Designing a minibinder against the CerR family C-terminal domain-containing protein from Proteus

Target sequence: MILREQLEPTENYELIYHNLIEPFHLRLSHLIELIDKKSDTLTTTIRAHAVIGQILGFVIARKAFLLRIDKQEMTSQLLDKIAQEISQLSVNALLTINQ

Starting binder sequence: DEEVEEEVEEAIEEAEEEIEEVEEEEEEDEEERLFKLAEIGAIILAAIDRVLPRVKKGGSEGAVVMLLNFLLPQFFRLPARL

Predicted structure:
């Protein structure tokens, strides 16, 4: 029995969604609500989704980004830099909106 | 405020130690790799849930920022490990 065949693609997605994606989204939305106290739930949900969307940009357009910076692969150092920049951008934007 | 921020810092440090222990484990197959990622995710969520009620009561912007800076990189790092 080969390892990739133990879980069908749909089962793998549901596992990842329920154990990682959805719980993380919920906590992110909660934290944003604590900063963005005057906004309604729809607004904070949109903002949380926009923050996560930045990450998807590097996943979907991975090849284009690597070509742009003349690199062959996503090293762990590059991933860390991307994560730090996205985090800084997102936190600063949320704090600025709350002013 | 400072008391809540100290609790948040401690929870993050403990979670980071637990994550390091899990990452030191060898994976033999894809199922073990997925289970390891779920375990790391659970550690992160437990750390946030441990302090979130105090953060909600304290109104500490600093504590919220600490939790965001802990959580946001995980959205990128955990999927990249898949």
């Amino acid at each position: 029995m080969i390892l990739r065949e133990q879980l069908e693609p749909t089962e793998n997605y549901e596992l990842i969604y329920h154990n990682l994606i959805e719980p993380f989204h919920l906590r992110l939305s909660h934290l944003i609500e604590l900063i963005d106290k005057k906004s309604d739930t729809l607004t904070t949900t949109i903002r949380a989704h926009a923050v996560i969307g930045q990450i998807l940009g590097f996943v979907i357009a991975r090849k284009a980004f690597l070509l742009r910076i003349d690199k062959q692969e996503m090293t762990s150092q590059l991933l860390d830099k991307i994560a730090q920049e996205i985090s800084q951008l997102s936190v600063n934007a949320l704090l600025t909106i709350n002013q | 405020d400072e008391e809540v921020e100290e609790e948040v810092e401690e929870a993050i440090e403990e979670a980071e130690e637990e994550i390091e222990e899990v990452e030191e484990e060898e994976e033999e197959d894809e199922e073990e790799r997925l289970f390891k990622l779920a375990e790391i995710g659970a550690i992160i969520l437990a750390a946030i849930d441990r302090v979130l009620p105090r953060v909600k009561k304290g109104g500490s912007e600093g504590a919220v920022v600490m939790l965001l800076n802990f959580l946001l990189p995980q959205f990128f790092r955990l999927p990249a490990r898949l």

Every structure and outcome here was computed, with no binding measurement behind it.

The first variant swapped G to A at position 41, in the binder's second helix, and was predicted to be tolerated. Glycine had only grazed the target's L20 and F24, while alanine's methyl group rested against F24. That small gain left the ranking about level, so the starting design remained the running best.

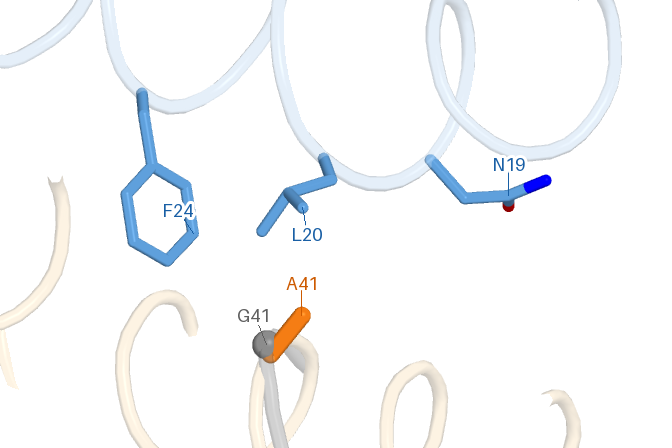
G to A at binder position 41 near target N19, L20 and F24, with the old side chain gray, the new one orange and target residues blue. Dashes in these pictures mark polar contacts in a single prediction; the text counts only contacts that most of the models share.

Next came L to P at position 52 with E to T at position 61, a pair that ranked far lower. Position 52 lost its faint contact with the target's H30, L31 and L34, position 61 left target L95, and the binder shifted. Proline may have disrupted the second helix, although the swaps were not tested separately.

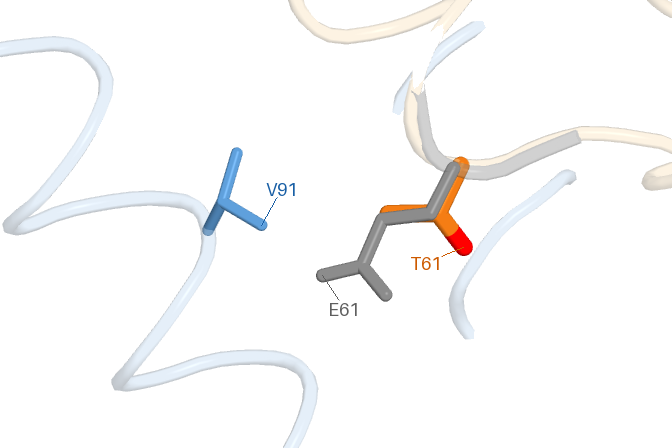
E to T at position 61 near target V91, with the old binder laid onto the new pose.

Swapping L to S at position 72, in the third helix, was strongly disfavored by the calculation. Leucine had lain against the target's L28 and S87; with serine, the binder could not be placed reliably. A small polar side chain probably left a hydrophobic space unfilled.

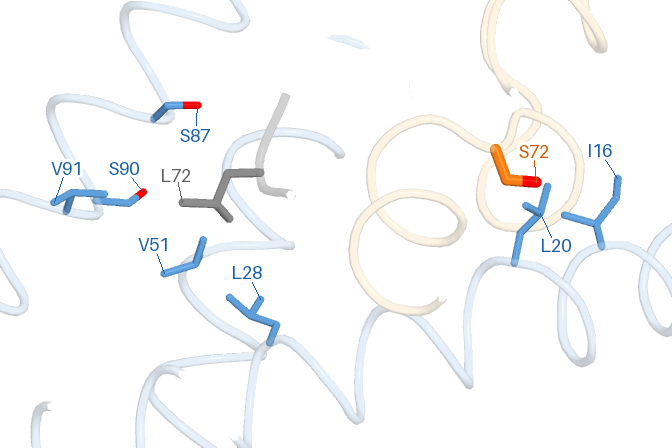
L to S at position 72, laid onto the earlier pose, near target L28, V51, S87 and V91.

A variant combining I to E at position 48 and A to L at position 80 ranked lower. Glutamate formed a salt bridge with the target's R27, and leucine reached beyond target L79 to I55 and F58. However, binder L45 lost target F24, and binder F75 lost H25 and L28. New contacts at the swapped sites did not guarantee a better design.

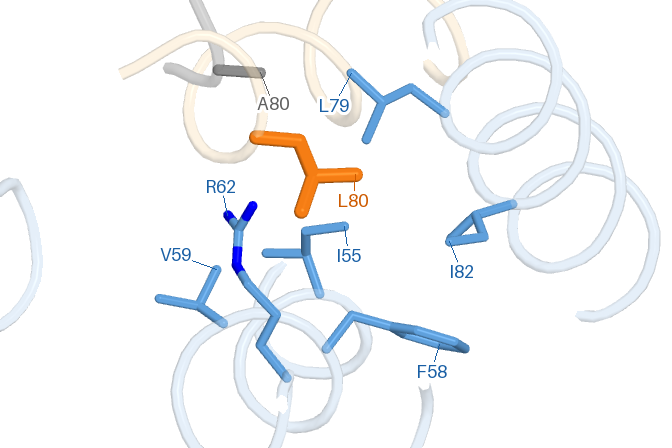
A to L at position 80 among target I55, F58 and L79.

P to S at position 73 was predicted to be tolerated. Proline had only brushed the target's A83 and S87, and serine still brushed S87, so there was apparently little to lose. The running best stood.

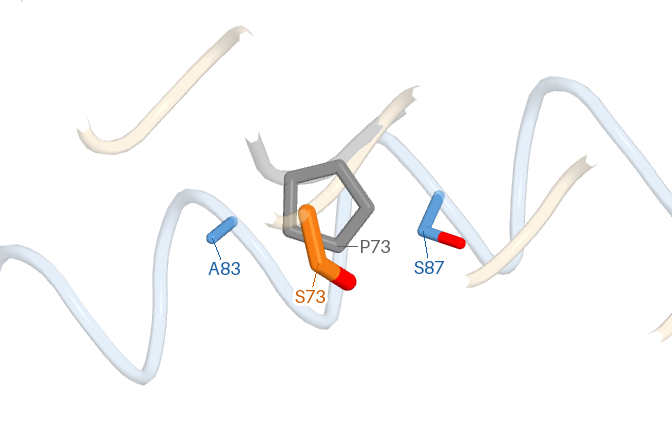
P to S at position 73 beside target A83 and S87.

The calculation favored L to T at position 45. The smaller threonine kept the target's F24 and R27 but let go of P23. Elsewhere, binder L72 gained target V51, and binder P73 and F76 gained S87, while some other contacts lapsed. Less bulk on the second helix may have let the third settle differently. This became the running best.

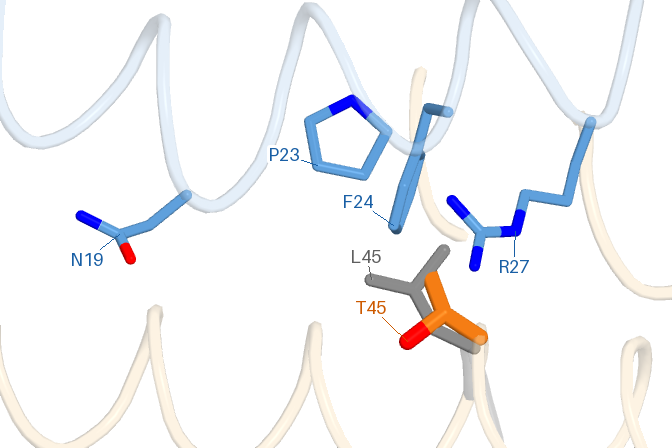
L to T at position 45 near target P23, F24 and R27.

L to H at position 71, together with L to M at position 82, was predicted to be severely damaging. Binder L71 had nestled among the target's F24, R27 and L28, and binder L82 had touched I16. The variant had no dependable placement. Polar histidine in a largely greasy site was the likelier cause, though this remained an inference.

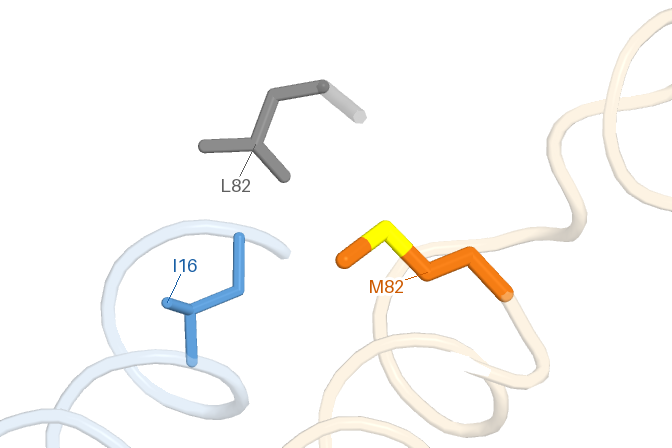
L to M at position 82, laid onto the earlier pose, near target I16.

Pairing L to A at position 71 with L to F at position 72 also ranked far lower, again without a reliable bound arrangement. Both leucines had met the target's L28. Alanine may have left a gap there, and phenylalanine may have crowded the space toward target V51.

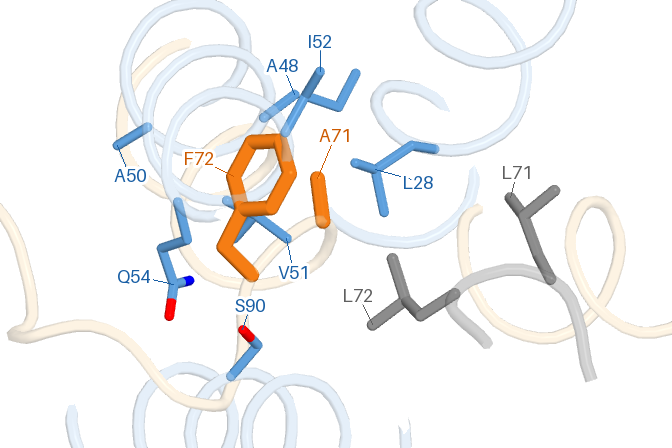
L to F at position 72 and L to A at position 71, laid onto the earlier pose, near target L28, V51 and S90.

F to L at position 76 was disfavored. Leucine retained the target's I55, A83 and I86, and picked up I82 while losing V51 and S87. Both side chains were hydrophobic, and this modest exchange did not clearly explain the drop.

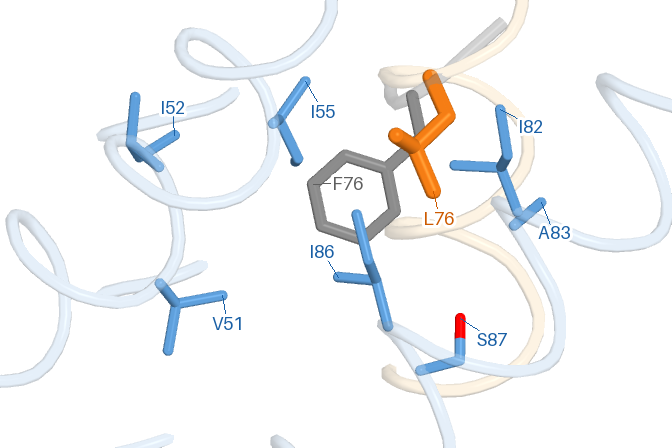
F to L at position 76 among target I55, I82, A83 and I86.

The next variant, T to Y at position 45 with L to V at position 71, ranked lower. Tyrosine spread over the target's L20, P23, F24 and R27 and hydrogen bonded to its backbone. The shorter valine kept F24 but no longer reached R27 or L28. Either that lost reach or the added bulk at position 45 could have been responsible.

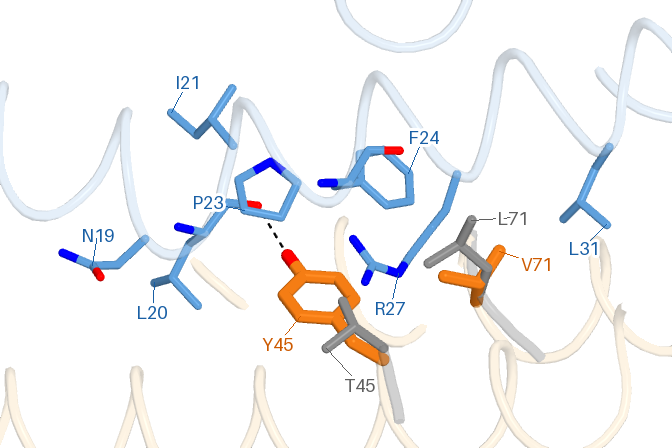
T to Y at position 45 and L to V at position 71 around target L20, F24 and R27.

Two swaps early in the third helix, E to M at position 61 and V to M at position 64, were heavily disfavored. Binder M61 kept the target's L95 and added I35, while binder M64 held L34 and I35 but lost L31. Compact valine may have fitted better, but the contacts scarcely accounted for so large a fall.

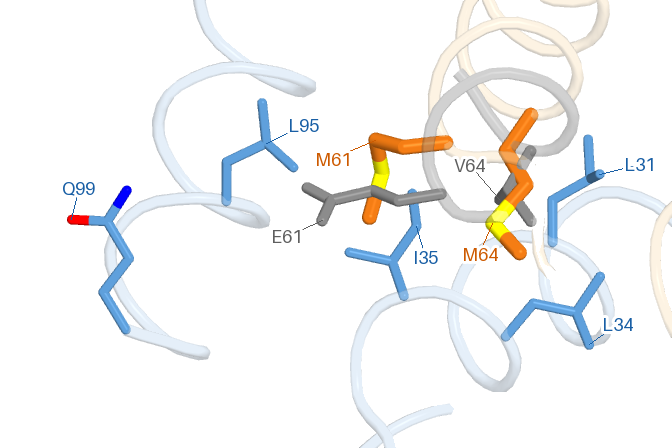
V to M at position 64 and E to M at position 61 near target L31, L34, I35 and L95.

L to M at position 68 with P to A at position 79 was predicted to be highly advantageous. Where leucine had touched the target's L31, flexible methionine extended into a hydrophobic patch of L31, I32, I35, V91 and L94. Alanine made less contact than proline had with target I55 and V59, but binder F75 gained target L56, and binder F76 gained F58 and L79. Either swap could have contributed, and both entered the running best.

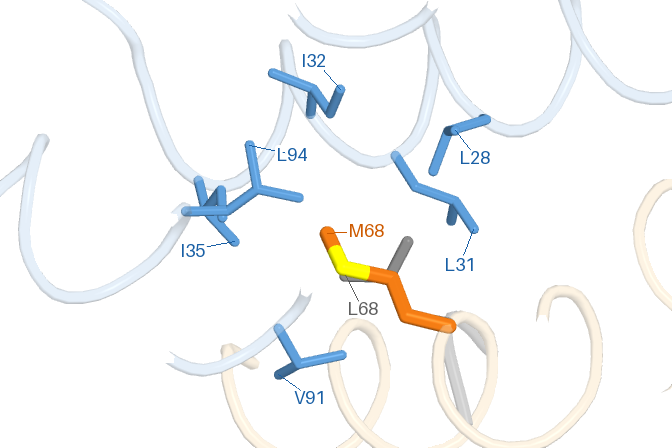
L to M at position 68 among target L31, I32, I35, V91 and L94.

K to V at position 56 with F to T at position 76 left the ranking essentially unchanged, and neither was kept. Valine touched the target's L34 as lysine had. Threonine retained only I55 and A83 from phenylalanine's broad footprint on the target. In this background, then, a ring at position 76 was not essential, though valine might have offset a loss.

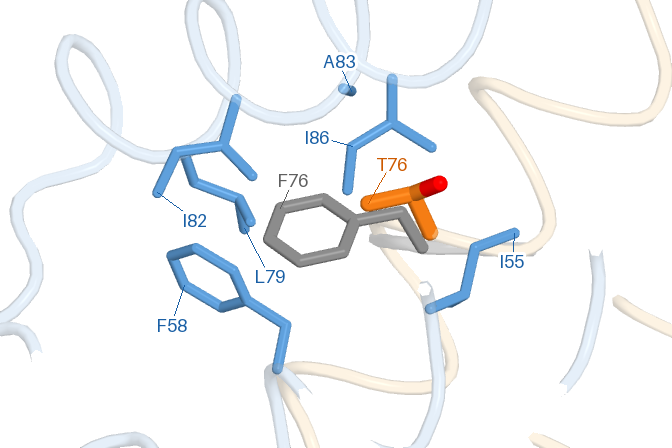
F to T at position 76 near target I55, F58, A83 and I86.

The calculation strongly disfavored M to F at position 68 combined with F to R at position 76. The new phenylalanine touched much of methionine's patch, losing the target's I35 and adding L28 and S90. Arginine formed a salt bridge with target D80 but gave up F58, I82 and I86. A rigid ring at one site, or a charge amid hydrophobic residues at the other, may have been costly.

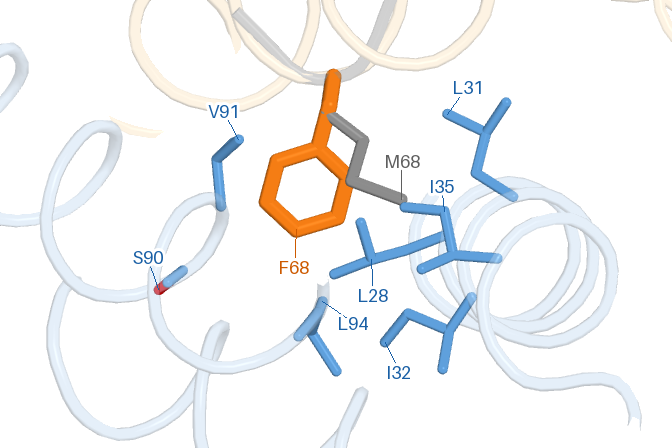
M to F at position 68 among target L28, L31, I32, V91 and L94.

M to S at position 68 with L to M at position 71 ranked far lower. Methionine preserved leucine's contacts with the target's F24, R27 and L28, but serine merely skimmed V91. The binder moved, and its V64 lost target L31 and L34. Emptying the hydrophobic patch at position 68 seemed the more probable cause.

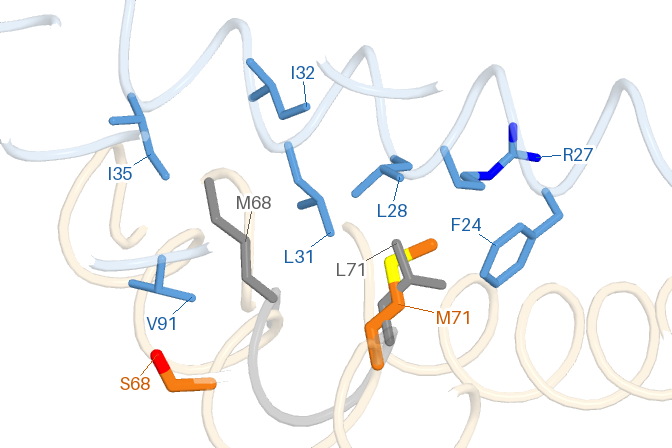
L to M at position 71 and M to S at position 68 near target F24, L28, L31 and V91.

M to L at position 68 alongside L to I at position 78 was predicted to be tolerated, leaving the running best in place. Leucine reached only the target's L31 and V91, and position 78 traded target F24 for L20. Since leucine could return without evident cost, the earlier large gain may have owed much to alanine at position 79.

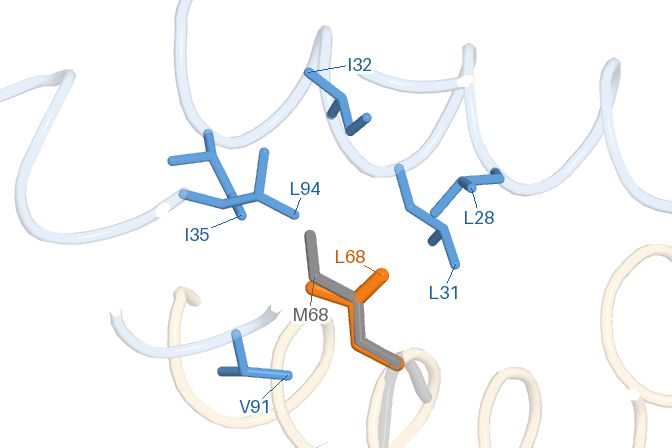
M to L at position 68 near target L31, I32, V91 and L94.

A to I at position 38 with L to M at position 67 ranked higher. Alanine, in the second helix, had hardly reached the target's N19 and L20, whereas isoleucine lay against both and against L15. Position 67 kept its contact with target L31. The added hydrophobic coverage at position 38 was the more visible explanation, though it was not isolated. Both swaps joined the running best.

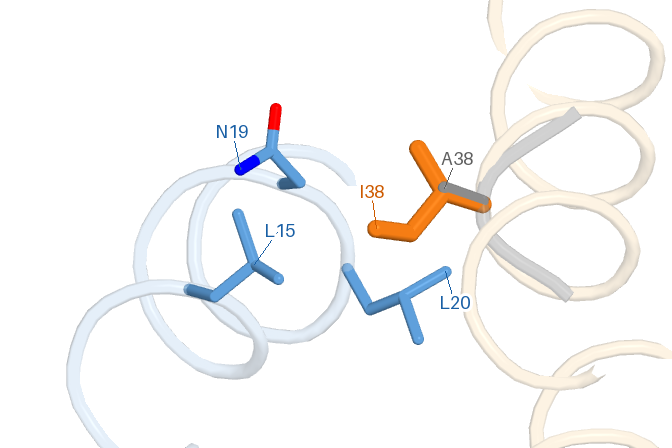
A to I at position 38 beside target L15, N19 and L20.

E to D at position 28 with F to R at position 35 made no appreciable difference to the ranking. Neither binder position, one in a loop and one in the second helix, held a lasting target contact before or after. These swaps were not kept.

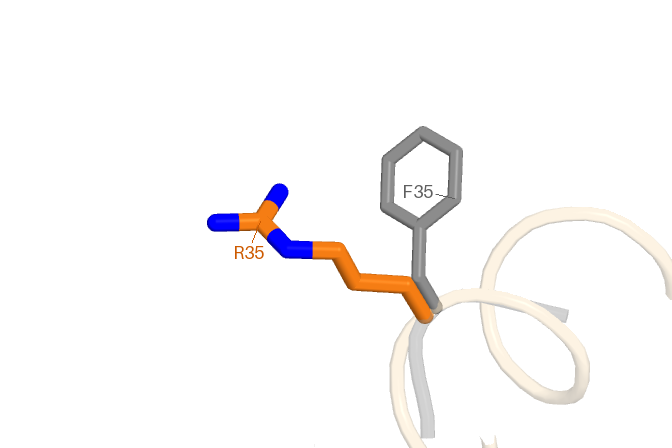
F to R at position 35, with no target residue close enough to be drawn.

The best design overall carried I38, T45, M67, M68 and A79. It ranked far higher than the start, with a confidently predicted interface.

Final binder sequence: DEEVEEEVEEAIEEAEEEIEEVEEEEEEDEEERLFKLIEIGAIITAAIDRVLPRVKKGGSEGAVVMMMNFLLPQFFRLAARL

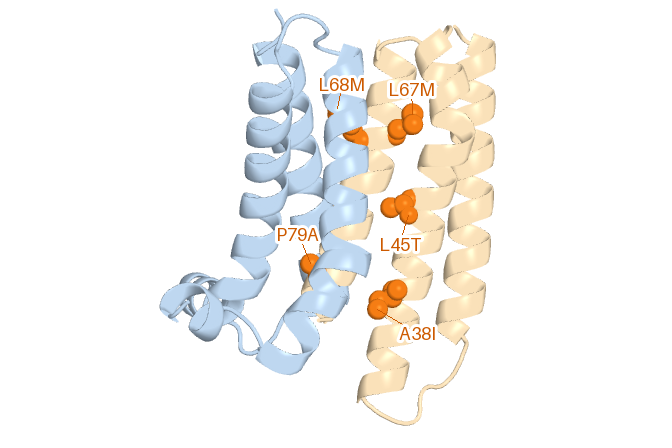
The final complex, with the target pale blue, the binder pale orange and side chains that differ from the start as orange spheres.

Taken together, the predictions favored a mostly hydrophobic face carried by the binder's third helix. They favored leucines at positions 71 and 72 around the target's L28, methionine or leucine at 68 near target L31 and V91, and valine at 64 against target L31, L34 and I35. Binder F75 and F76 covered the region around target I55, although threonine at 76 was tolerated in one pairing, and the best design had alanine at 79. On the second helix, the predictions favored small threonine at 45 and, as part of a pair, isoleucine at 38 against target L15 and L20. Salt bridges from binder D49 to target R27 and from binder R77 to target D80 completed the interface. The predictions argued against serine at 72 and, less certainly because they came in pairs, against serine or phenylalanine at 68, shorter or polar residues at 71, proline at 52, and new charges in place of hydrophobic contacts.